# Fitting a nanobody to a PqqD family chaperone

How does a binder take hold of a surface that mixes oily side chains with exposed backbone? Nonpolar groups favor close company away from water, while backbone groups that give up water need another hydrogen-bond partner. The target here, a PqqD family peptide modification chaperone from Niveispirillum sp. SYP-B3756, poses both problems across its strands and adjoining loops. All structures and changes in binding described here are computed, and none has been confirmed by measurement.

Target sequence: MFLLQTGAIMTITSETRISQASPPPLFSEVDDEVVMLDVISGCYYNLDPVGSDIWKRLQNVMSVGELCAALQRDYNADAETIQHDVIPWLDQMLERDLIIIIN

Starting nanobody, 119 residues: QVQLVESGGGLVQAGGSLRLSCAASGSISNIMQLGWYRQAPGKQRELVAAIILGGELVYADSVKGRFTISRDNAKNTVYLQMNSLKPGDTAVYYCNLVRIAGKRLEGYWGQGTQVTVSS

The two are predicted to dock like this:
């Protein structure tokens, strides 16, 4: 669902390629969850298990389509559910400069 | 429950030196970052120097070569040696500790110590 048609969705398609920011924020993993610290600003964040899984996959560049397909397989979930959960999460990560679009 | 107490600030002439200390007490484990930020009037708080997870040292470009961060693990104390001070270094300097507590980060800040560099 594209509730933010001109904002969040306009920059992301299934062919959009993304990865962790370079250099990435400082992060650590505790029991399948990632904690992150932006050393420059001093801001910090916690990711839930699914967000942490996505974060780790993005150590390598992936298209959004590839990411969603992998998640559908690994969580045995339908495409609509994955797309509805993942796209807004990617938008938040992009807005915070924690991940980047690769051209 | 962590407390941070800074000391060592003061008034110094340009070109001079100061050494800041930050003593940490309380539940200190799994430190992700221990370091120094500063805030001048009307400006946002900015990184000065930090020791991050793994022991790597991070410095702001404006202080590289002049400031040295170090740590005494036995005393849970971090130091900032500030040499060749400039009027632009005038700010309140805050000690910061970020630790991993369970599945969350916990950040702690000291009360700040004033450094004033006169021309």
């Amino acid at each position: 669902m594209f509730l933010l048609q001109t904002g969040a969705i306009m920059t992301i398609t299934s062919e959009t390629r993304i990865s962790q920011a370079s250099p990435p924020p400082l992060f650590s993993e505790v029991d399948d969850e990632v904690v992150m610290l932006d050393v420059i600003s001093g801001c910090y964040y916690n990711l839930d298990p699914v967000g942490s899984d996505i974060w780790k996959r993005l150590q390598n560049v992936m298209s959004v389509g590839e990411l969603c397909a992998a998640l559908q397989r690994d969580y045995n979930a339908d495409a609509e559910t994955i797309q509805h959960d993942v796209i807004p999460w990617l938008d938040q990560m992009l807005e915070r400069d924690l991940i980047i679009i690769i051209n | 429950q962590v407390q941070l107490v800074e000391s060592g600030g003061g008034l110094v002439q340009a070109g001079g030196s100061l050494r800041l200390s930050c003593a940490a007490s309380g539940s200190i484990s799994n430190i992700m970052q221990l370091g120094w930020y500063r805030q001048a009037p009307g400006k946002q708080r900015e990184l000065v120097a930090a020791i991050i997870l793994g022991g790597e040292l991070v410095y702001a470009d404006s202080v590289k070569g002049r400031f040295t961060i170090s740590r005494d693990n036995a005393k849970n104390t971090v130091y900032l040696q500030m040499n060749s001070l400039k009027p632009g270094d005038t700010a309140v300097y805050y000690c910061n500790l970020v630790r991993i507590a369970g599945k969350r980060l916990e950040g702690y800040w000291g009360q700040g110590t004033q450094v004033t560099v006169s021309s």

Numbering runs sequentially along each chain and follows no antibody scheme. Substitutions are always in the binder, and each trial is made on, and compared with, the best design so far.

At the start, the binder's CDR1 loop covers target L26, F27, V35 and L37, while CDR2 meets target L26 and V39. CDR3 reaches target Y44 and N46 and the acidic D31 and E33. The framework contributes too: binder Y37 hydrogen-bonds to the backbone of target V39, and binder L47 rests against target V39 and I40.

## CDR3 and its neighboring loops

The first trial is N96→Y, at the base of CDR3, where the asparagine has no lasting contact with the target. Is affinity likely to rise or fall? It is predicted to rise. The tyrosine lies against target G42 and hydrogen-bonds to its backbone. Glycine has no side chain to shield that backbone, so a long, flat residue with a polar tip plausibly suits it. Y96 is carried forward.

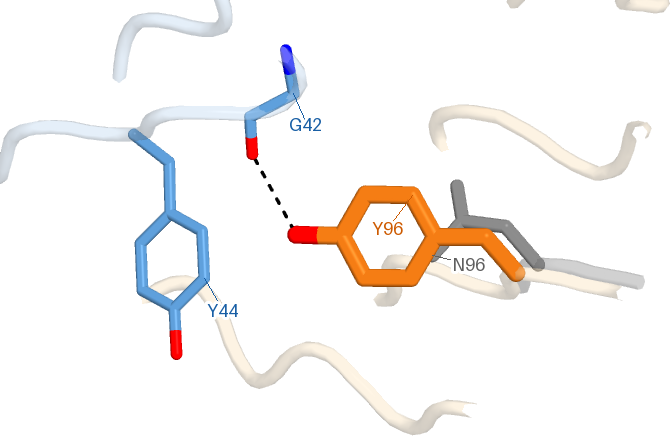
N96→Y beside target G42 and Y44, with the old side chain gray, the new one orange and the target's residues blue. These views use one predicted model apiece and draw its polar contacts as dashes; the text counts only contacts that most of the models share.

Next comes I52→Y + Y96→I + L105→Y + G107→L. In CDR2, I52 touches target L26 and V39. In CDR3, Y96 holds target G42, L105 lies against target V35, M36 and Y44 with a backbone hydrogen bond to N46, and the backbone of G107 bonds to target Y44. Is this a stronger binder, a weaker one, or no different? Much weaker, by prediction, and the variant cannot be placed reliably on the target. Crowding and the loss of the tyrosine are both possible causes, but no single substitution can be blamed.

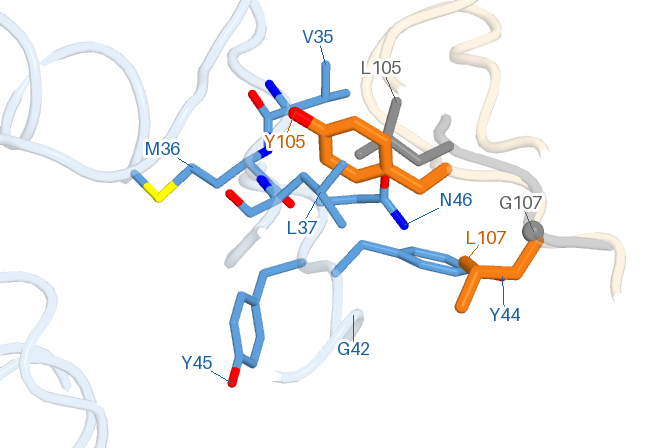
L105→Y + G107→L, laid onto the earlier design's pose, near target V35, M36, Y44 and N46.

Consider Q33→L + L53→I + Y96→N + R104→G. Q33 in CDR1 touches target L37, L53 in CDR2 grazes target L26 and S28, Y96 bonds to target G42, and R104 in CDR3 leans on target N46. Would this be a gain or a loss? A large predicted loss. L33 reaches target L37 and V39, and I53 settles against target L26, but N96 loses hold of the target and G104 only skims target V35 and N46. Binder K103 also loses target V30, D31 and its salt bridge to E33. Undoing the earlier tyrosine gain probably contributes, though this trial cannot isolate it.

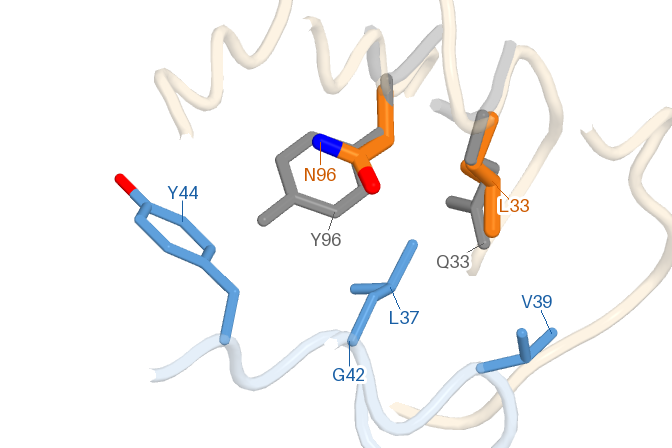
Q33→L + Y96→N with target L37, V39, G42 and Y44.

Now take Q33→L + G55→D + V98→A + R99→Y. Q33 and CDR3's V98 both touch target L37, while G55 in CDR2 and R99 in CDR3 have no persistent partner. Is it true that this set would impair recognition? No, recognition is predicted to improve. L33 spans target L37 and V39, A98 still meets L37, and D55 and Y99 form no lasting contacts. Binder I100 gains target V30 and V35, while M32 loses target V35, L47 loses target V39, and K103 loses its salt bridge to target E33. Leucine suits a nonpolar patch, but the credit belongs to the set, and all four substitutions are carried forward.

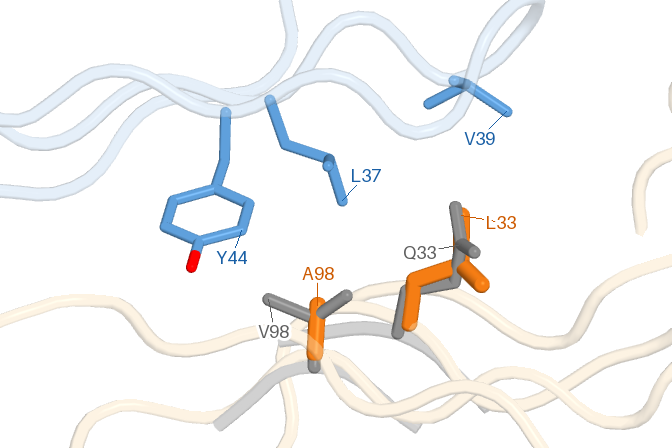
Q33→L + V98→A with target L37, V39 and Y44.

The next trial is L53→N + Y96→R + L105→V + G107→S. L53 rests on target L26, Y96 on G42, and L105 on V35 and Y44 while bonding to N46; G107 just brushes target Y44. Does this tend to improve binding or spoil it? It is expected to spoil it badly, and no dependable binding arrangement emerges. Several nonpolar contacts are disturbed together, so their separate costs are unknown.

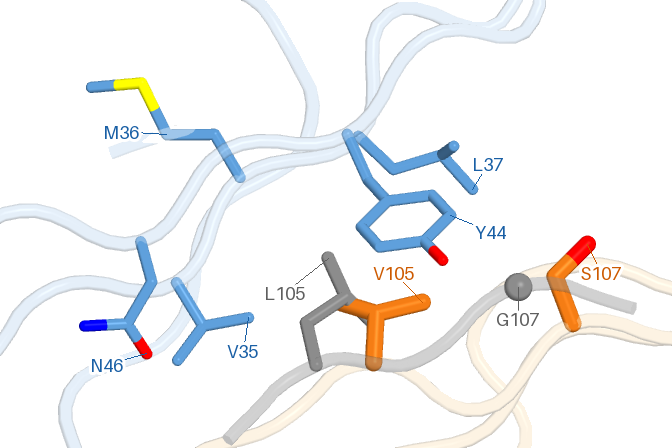
L105→V + G107→S near target V35, L37, Y44 and N46.

## CDR1 and the base of CDR3

M32→F replaces a CDR1 methionine that lies across target L26, F27, S28 and L37. Is the variant likely to gain or lose affinity? Probably neither, as predicted affinity holds. F32 keeps those partners and adds target V35. Elsewhere, binder L105 picks up target L37, while A98 loses L37 and I100 loses V35. The contacts seem to be redistributed with no net benefit, and M32 stays.

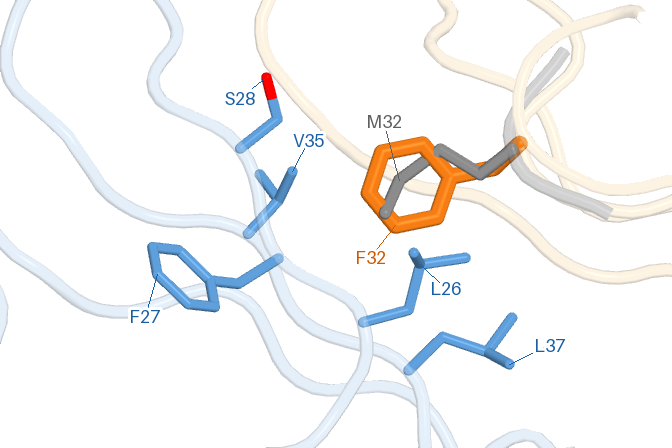
M32→F against target L26, F27, S28, V35 and L37.

Y96→V puts a small branched side chain in place of the ring that covers and bonds to target G42. Does it sort as stronger, weaker or unchanged? Far weaker, in the model. Valine makes no steady contact with the target, and binder M32 loses target L37, although L47 regains target V39. Valine is probably too short to reach, and its side chain cannot hydrogen-bond.

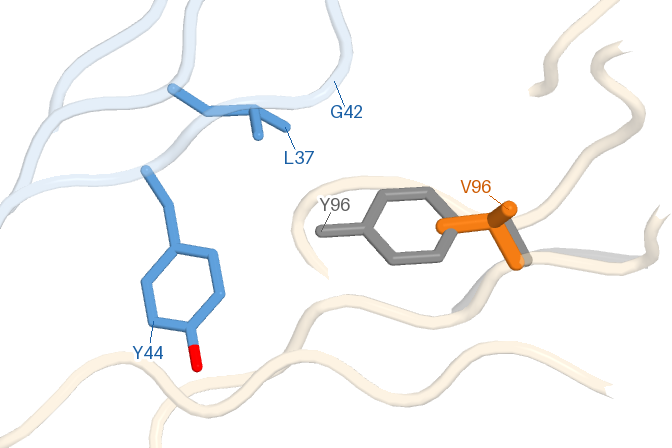
Y96→V near target L37, G42 and Y44.

Y96→D exchanges the same G42-contacting tyrosine for a short, charged residue. Is that a gain or a loss? A heavy computed loss. D96 also fails to engage the target. Binder A98 loses target L37 and K103 loses a salt bridge to target D31, while M32 gains target V35 and L47 gains V39. Polarity alone appears to be no replacement for the tyrosine's reach and ring.

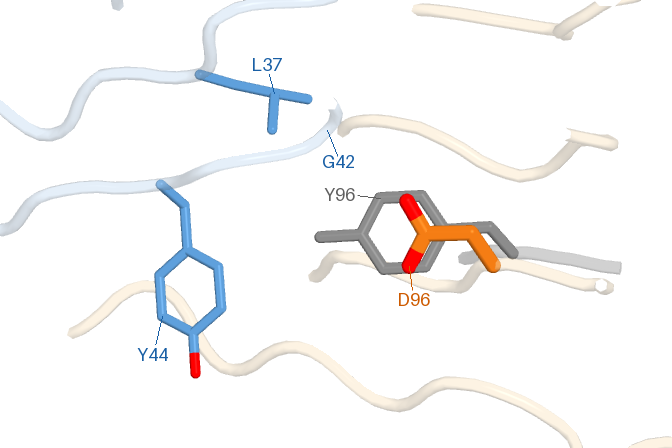
Y96→D near target L37, G42 and Y44.

## CDR2 and the length of CDR3

I52→T makes the CDR2 residue beside target L26 smaller and more polar. Would recognition be impaired? No, it is predicted to stay steady. T52 still touches target L26, perhaps because threonine keeps isoleucine's branched shape and a methyl group. With no clear advantage to the change, I52 is retained.

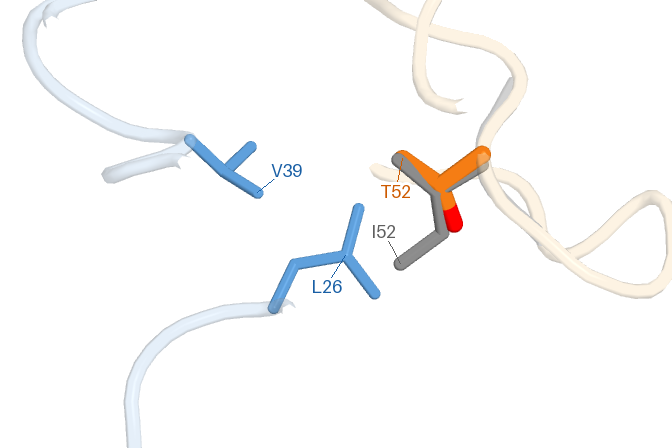
I52→T with target L26 and V39.

G107→D adds an acidic side chain where glycine only lightly meets target Y44. Does it improve binding or spoil it? It spoils predicted binding severely. D107 does press against target Y44, and binder L47 gains target V39. However, Y96 no longer lies against target G42, A98 loses target L37, and M32 loses target S28. The added bulk or charge may unsettle the neighbors, so a new contact need not be a net gain.

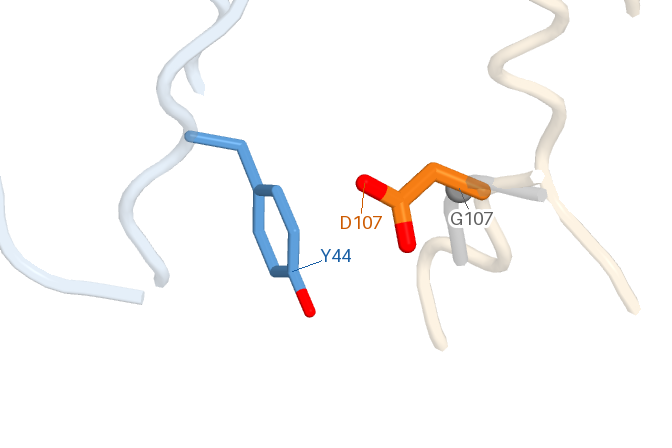
G107→D beside target Y44.

Y96→H offers a smaller polar ring in place of the tyrosine that rests on target G42 and bonds to its backbone. Is affinity likely to rise or fall? It is expected to fall sharply. H96 keeps the hydrogen bond but loses the close fit against G42. New contacts from binder L47 to target V39, L105 to target L37 and W109 to target G42 do not compensate. Together with valine and aspartate, this suggests that the bond is insufficient without tyrosine's size and fit.

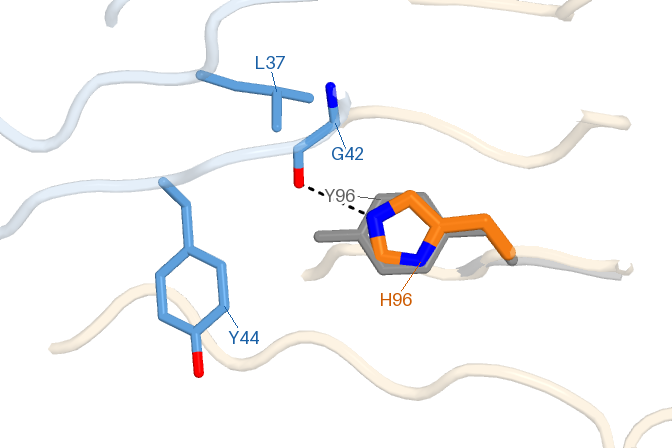
Y96→H near target L37, G42 and Y44.

Now try L33→G + I52→Y + Y96→M + L105→F. L33 covers target L37 and V39, I52 meets L26, Y96 holds G42, and L105 touches V35 and Y44 while bonding to N46. Is the result stronger, weaker or unchanged? It is predicted to be much weaker, with no trustworthy placement on the target. Losing Y96 is costly in every single substitution above and may suffice here, leaving the other changes untested on their own.

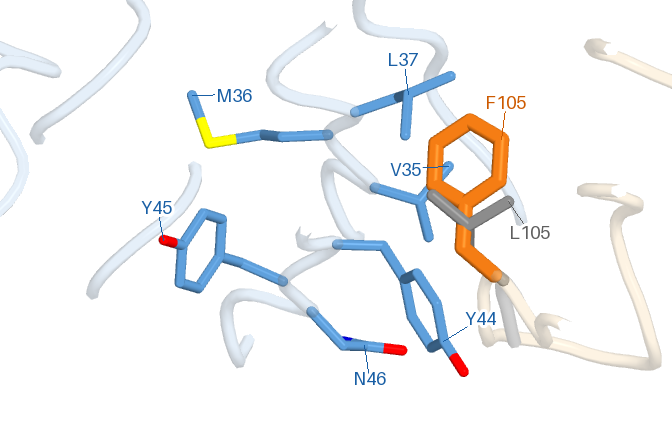
L105→F near target V35, L37, Y44 and N46.

E106→L removes a charge from a CDR3 position that only grazes target Y44. Would that be a gain or a loss? Neither, by prediction. Leucine grazes Y44 just as lightly, and binder Y37 loses its contact with target G42. The side chain probably buries too little surface for its chemistry to matter much, and E106 stays.

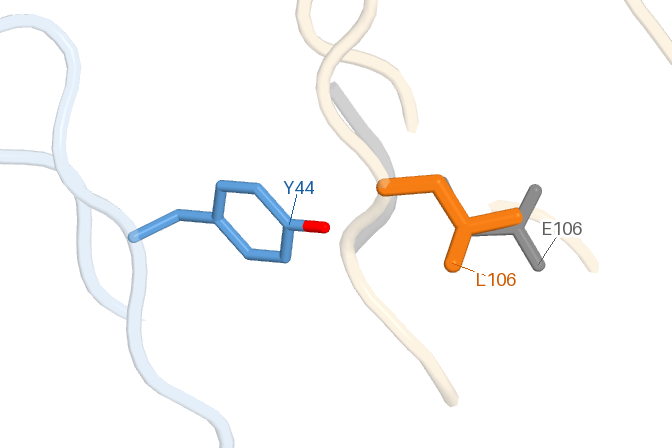
E106→L beside target Y44.

G102→M lengthens a CDR3 residue that makes faint contact with target V30. Is it true that recognition would suffer? No, computed recognition is about the same. The methionine finds no lasting partner and probably remains exposed to water, so G102 is kept.

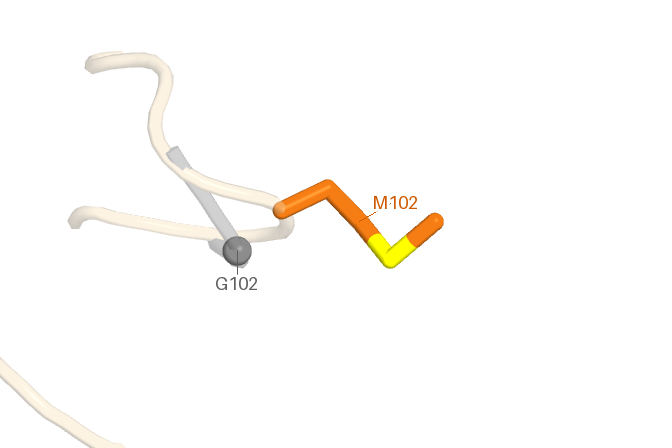
G102→M, with no target residue close enough to be drawn.

## The loops facing the target's strands

I52→W places a large aromatic ring where isoleucine touches target L26. Does this tend to improve binding or spoil it? The prediction is that it spoils it. W52 reaches both target L26 and V39, but binder M32 loses target S28. Since the smaller threonine is tolerated, excess bulk nudging CDR1 is a reasonable explanation.

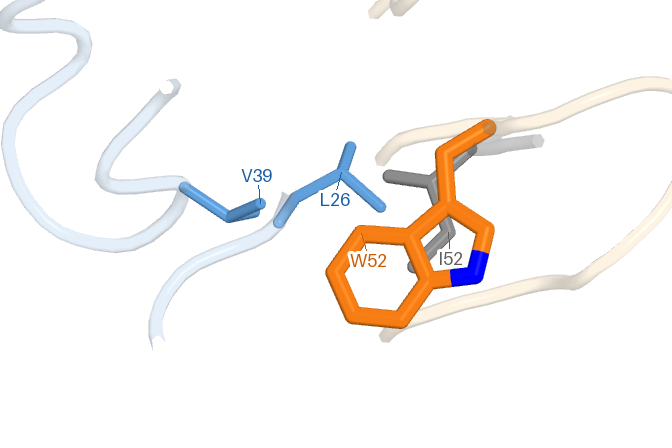
I52→W with target L26 and V39.

R104→T shortens and neutralizes the residue leaning on target N46. Is affinity likely to be gained or lost? Likely neither, according to the model. T104 maintains the contact, which suggests that it needs neither arginine's length nor its charge. R104 remains in place.

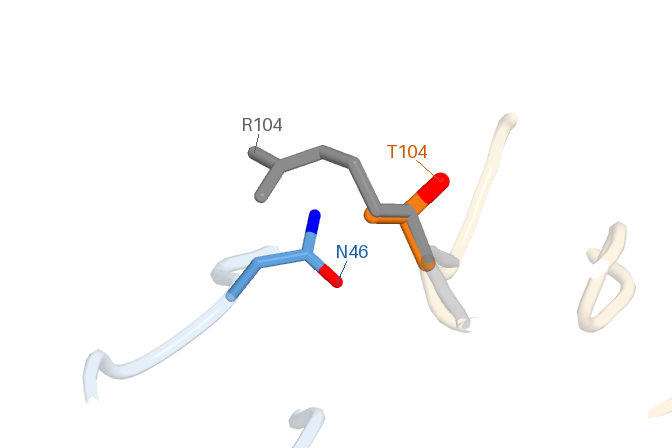
R104→T beside target N46.

L33→E puts a carboxylate where leucine covers target L37 and V39. Does that make a stronger binder, a weaker one, or no difference? A far weaker one is predicted, and the complex has no reliable modelled arrangement. Neutral glutamine occupies this position in the starting interface, so the likely problem is burying a charge against nonpolar side chains.

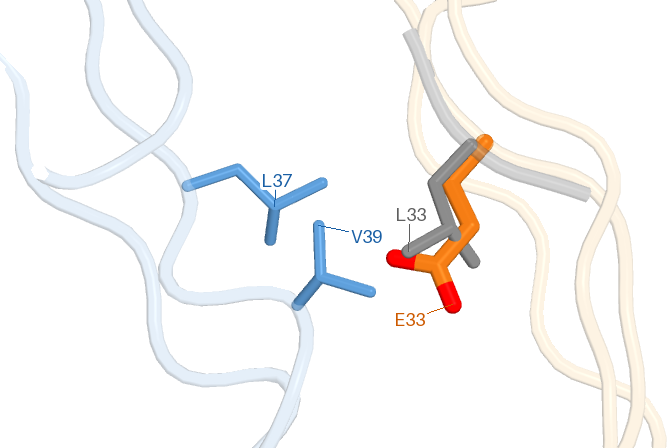
L33→E near target L37 and V39.

L53→Y replaces a CDR2 leucine that rests against target L26. Is it a gain or a loss for binding? The model shows neither. Y53 keeps L26 and adds a hydrogen bond to the backbone of target F27, while binder L47 loses target I40. The new bond may simply replace one to water, or be offset by the lost contact. L53 stays.

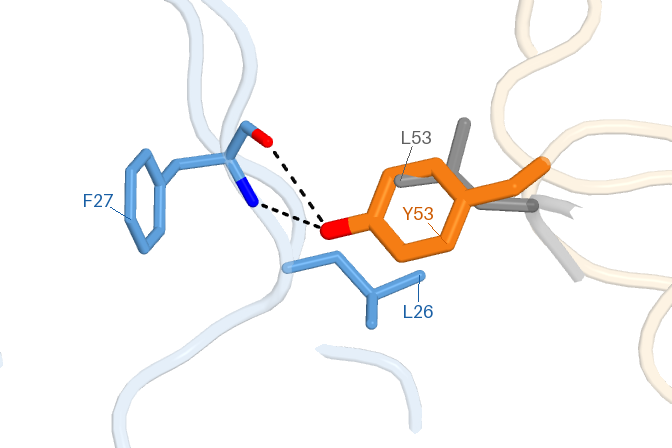
L53→Y with target L26 and F27.

Consider M32→L + K103→H + E106→K + G107→S. M32 covers target L26, F27, S28 and L37. K103 touches target V30 and forms a salt bridge with D31, while E106 and G107 skim target Y44. Would this set impair recognition? Yes, the predicted impairment is large, and the binder finds no convincing position. Losing the salt bridge or adding a side chain at 107 could contribute, but the effects cannot be separated.

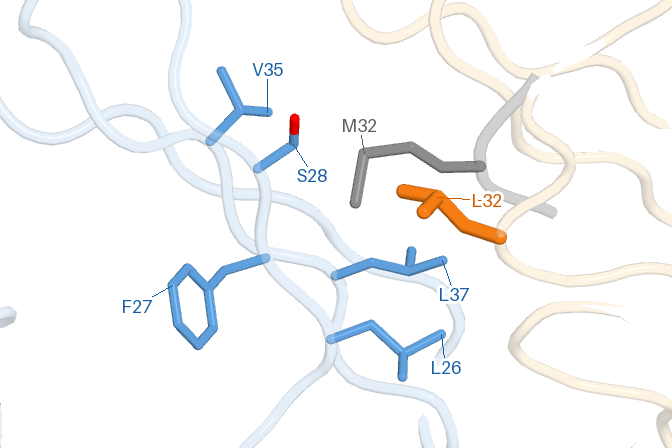
M32→L near target L26, F27, S28, V35 and L37.

## The interface as a whole

The best design overall carries N96→Y from the first trial and Q33→L + G55→D + V98→A + R99→Y from the fourth. Its predicted binding is far better than that of the start, although the modelled interface is only moderately certain.

Final sequence: QVQLVESGGGLVQAGGSLRLSCAASGSISNIMLLGWYRQAPGKQRELVAAIILGDELVYADSVKGRFTISRDNAKNTVYLQMNSLKPGDTAVYYCYLAYIAGKRLEGYWGQGTQVTVSS

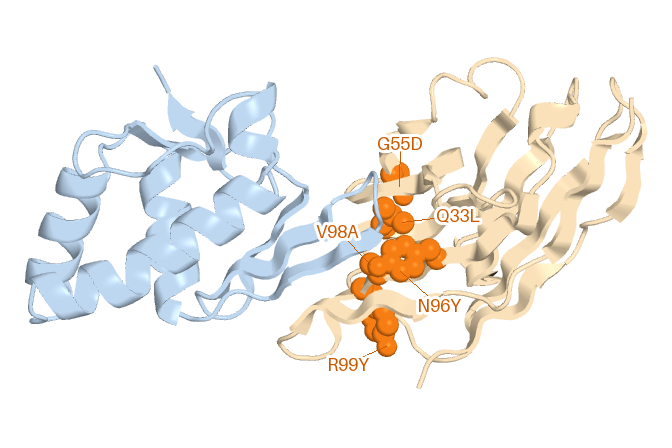
The whole final complex, with the target pale blue, the binder pale orange and the side chains that differ from the start as orange spheres.

What does this target want from a binder? Most clearly, the predictions favor tyrosine at binder position 96, both covering target G42 and bonding to its backbone. They also favor nonpolar cover for the strands and adjoining loop: leucine at 33 over target L37 and V39, methionine or phenylalanine at 32 over target L26, F27 and L37, and glycine left at 107 beside target Y44.

The favored model also has binder L105 against target V35 and Y44 with a backbone bond to N46, I100 against target V30 and V35, and K103 paired with target D31. Framework Y37 bonds to the backbone of target V39. None of these is varied alone, so their individual worth is uncertain.

Binder positions 53, 102, 104 and 106 accept the single substitutions tried without predicted benefit, and 52 accepts a compact side chain. The predictions disfavor a negative charge at 33 or 107, a side chain as bulky as tryptophan at 52, and every replacement tried for Y96.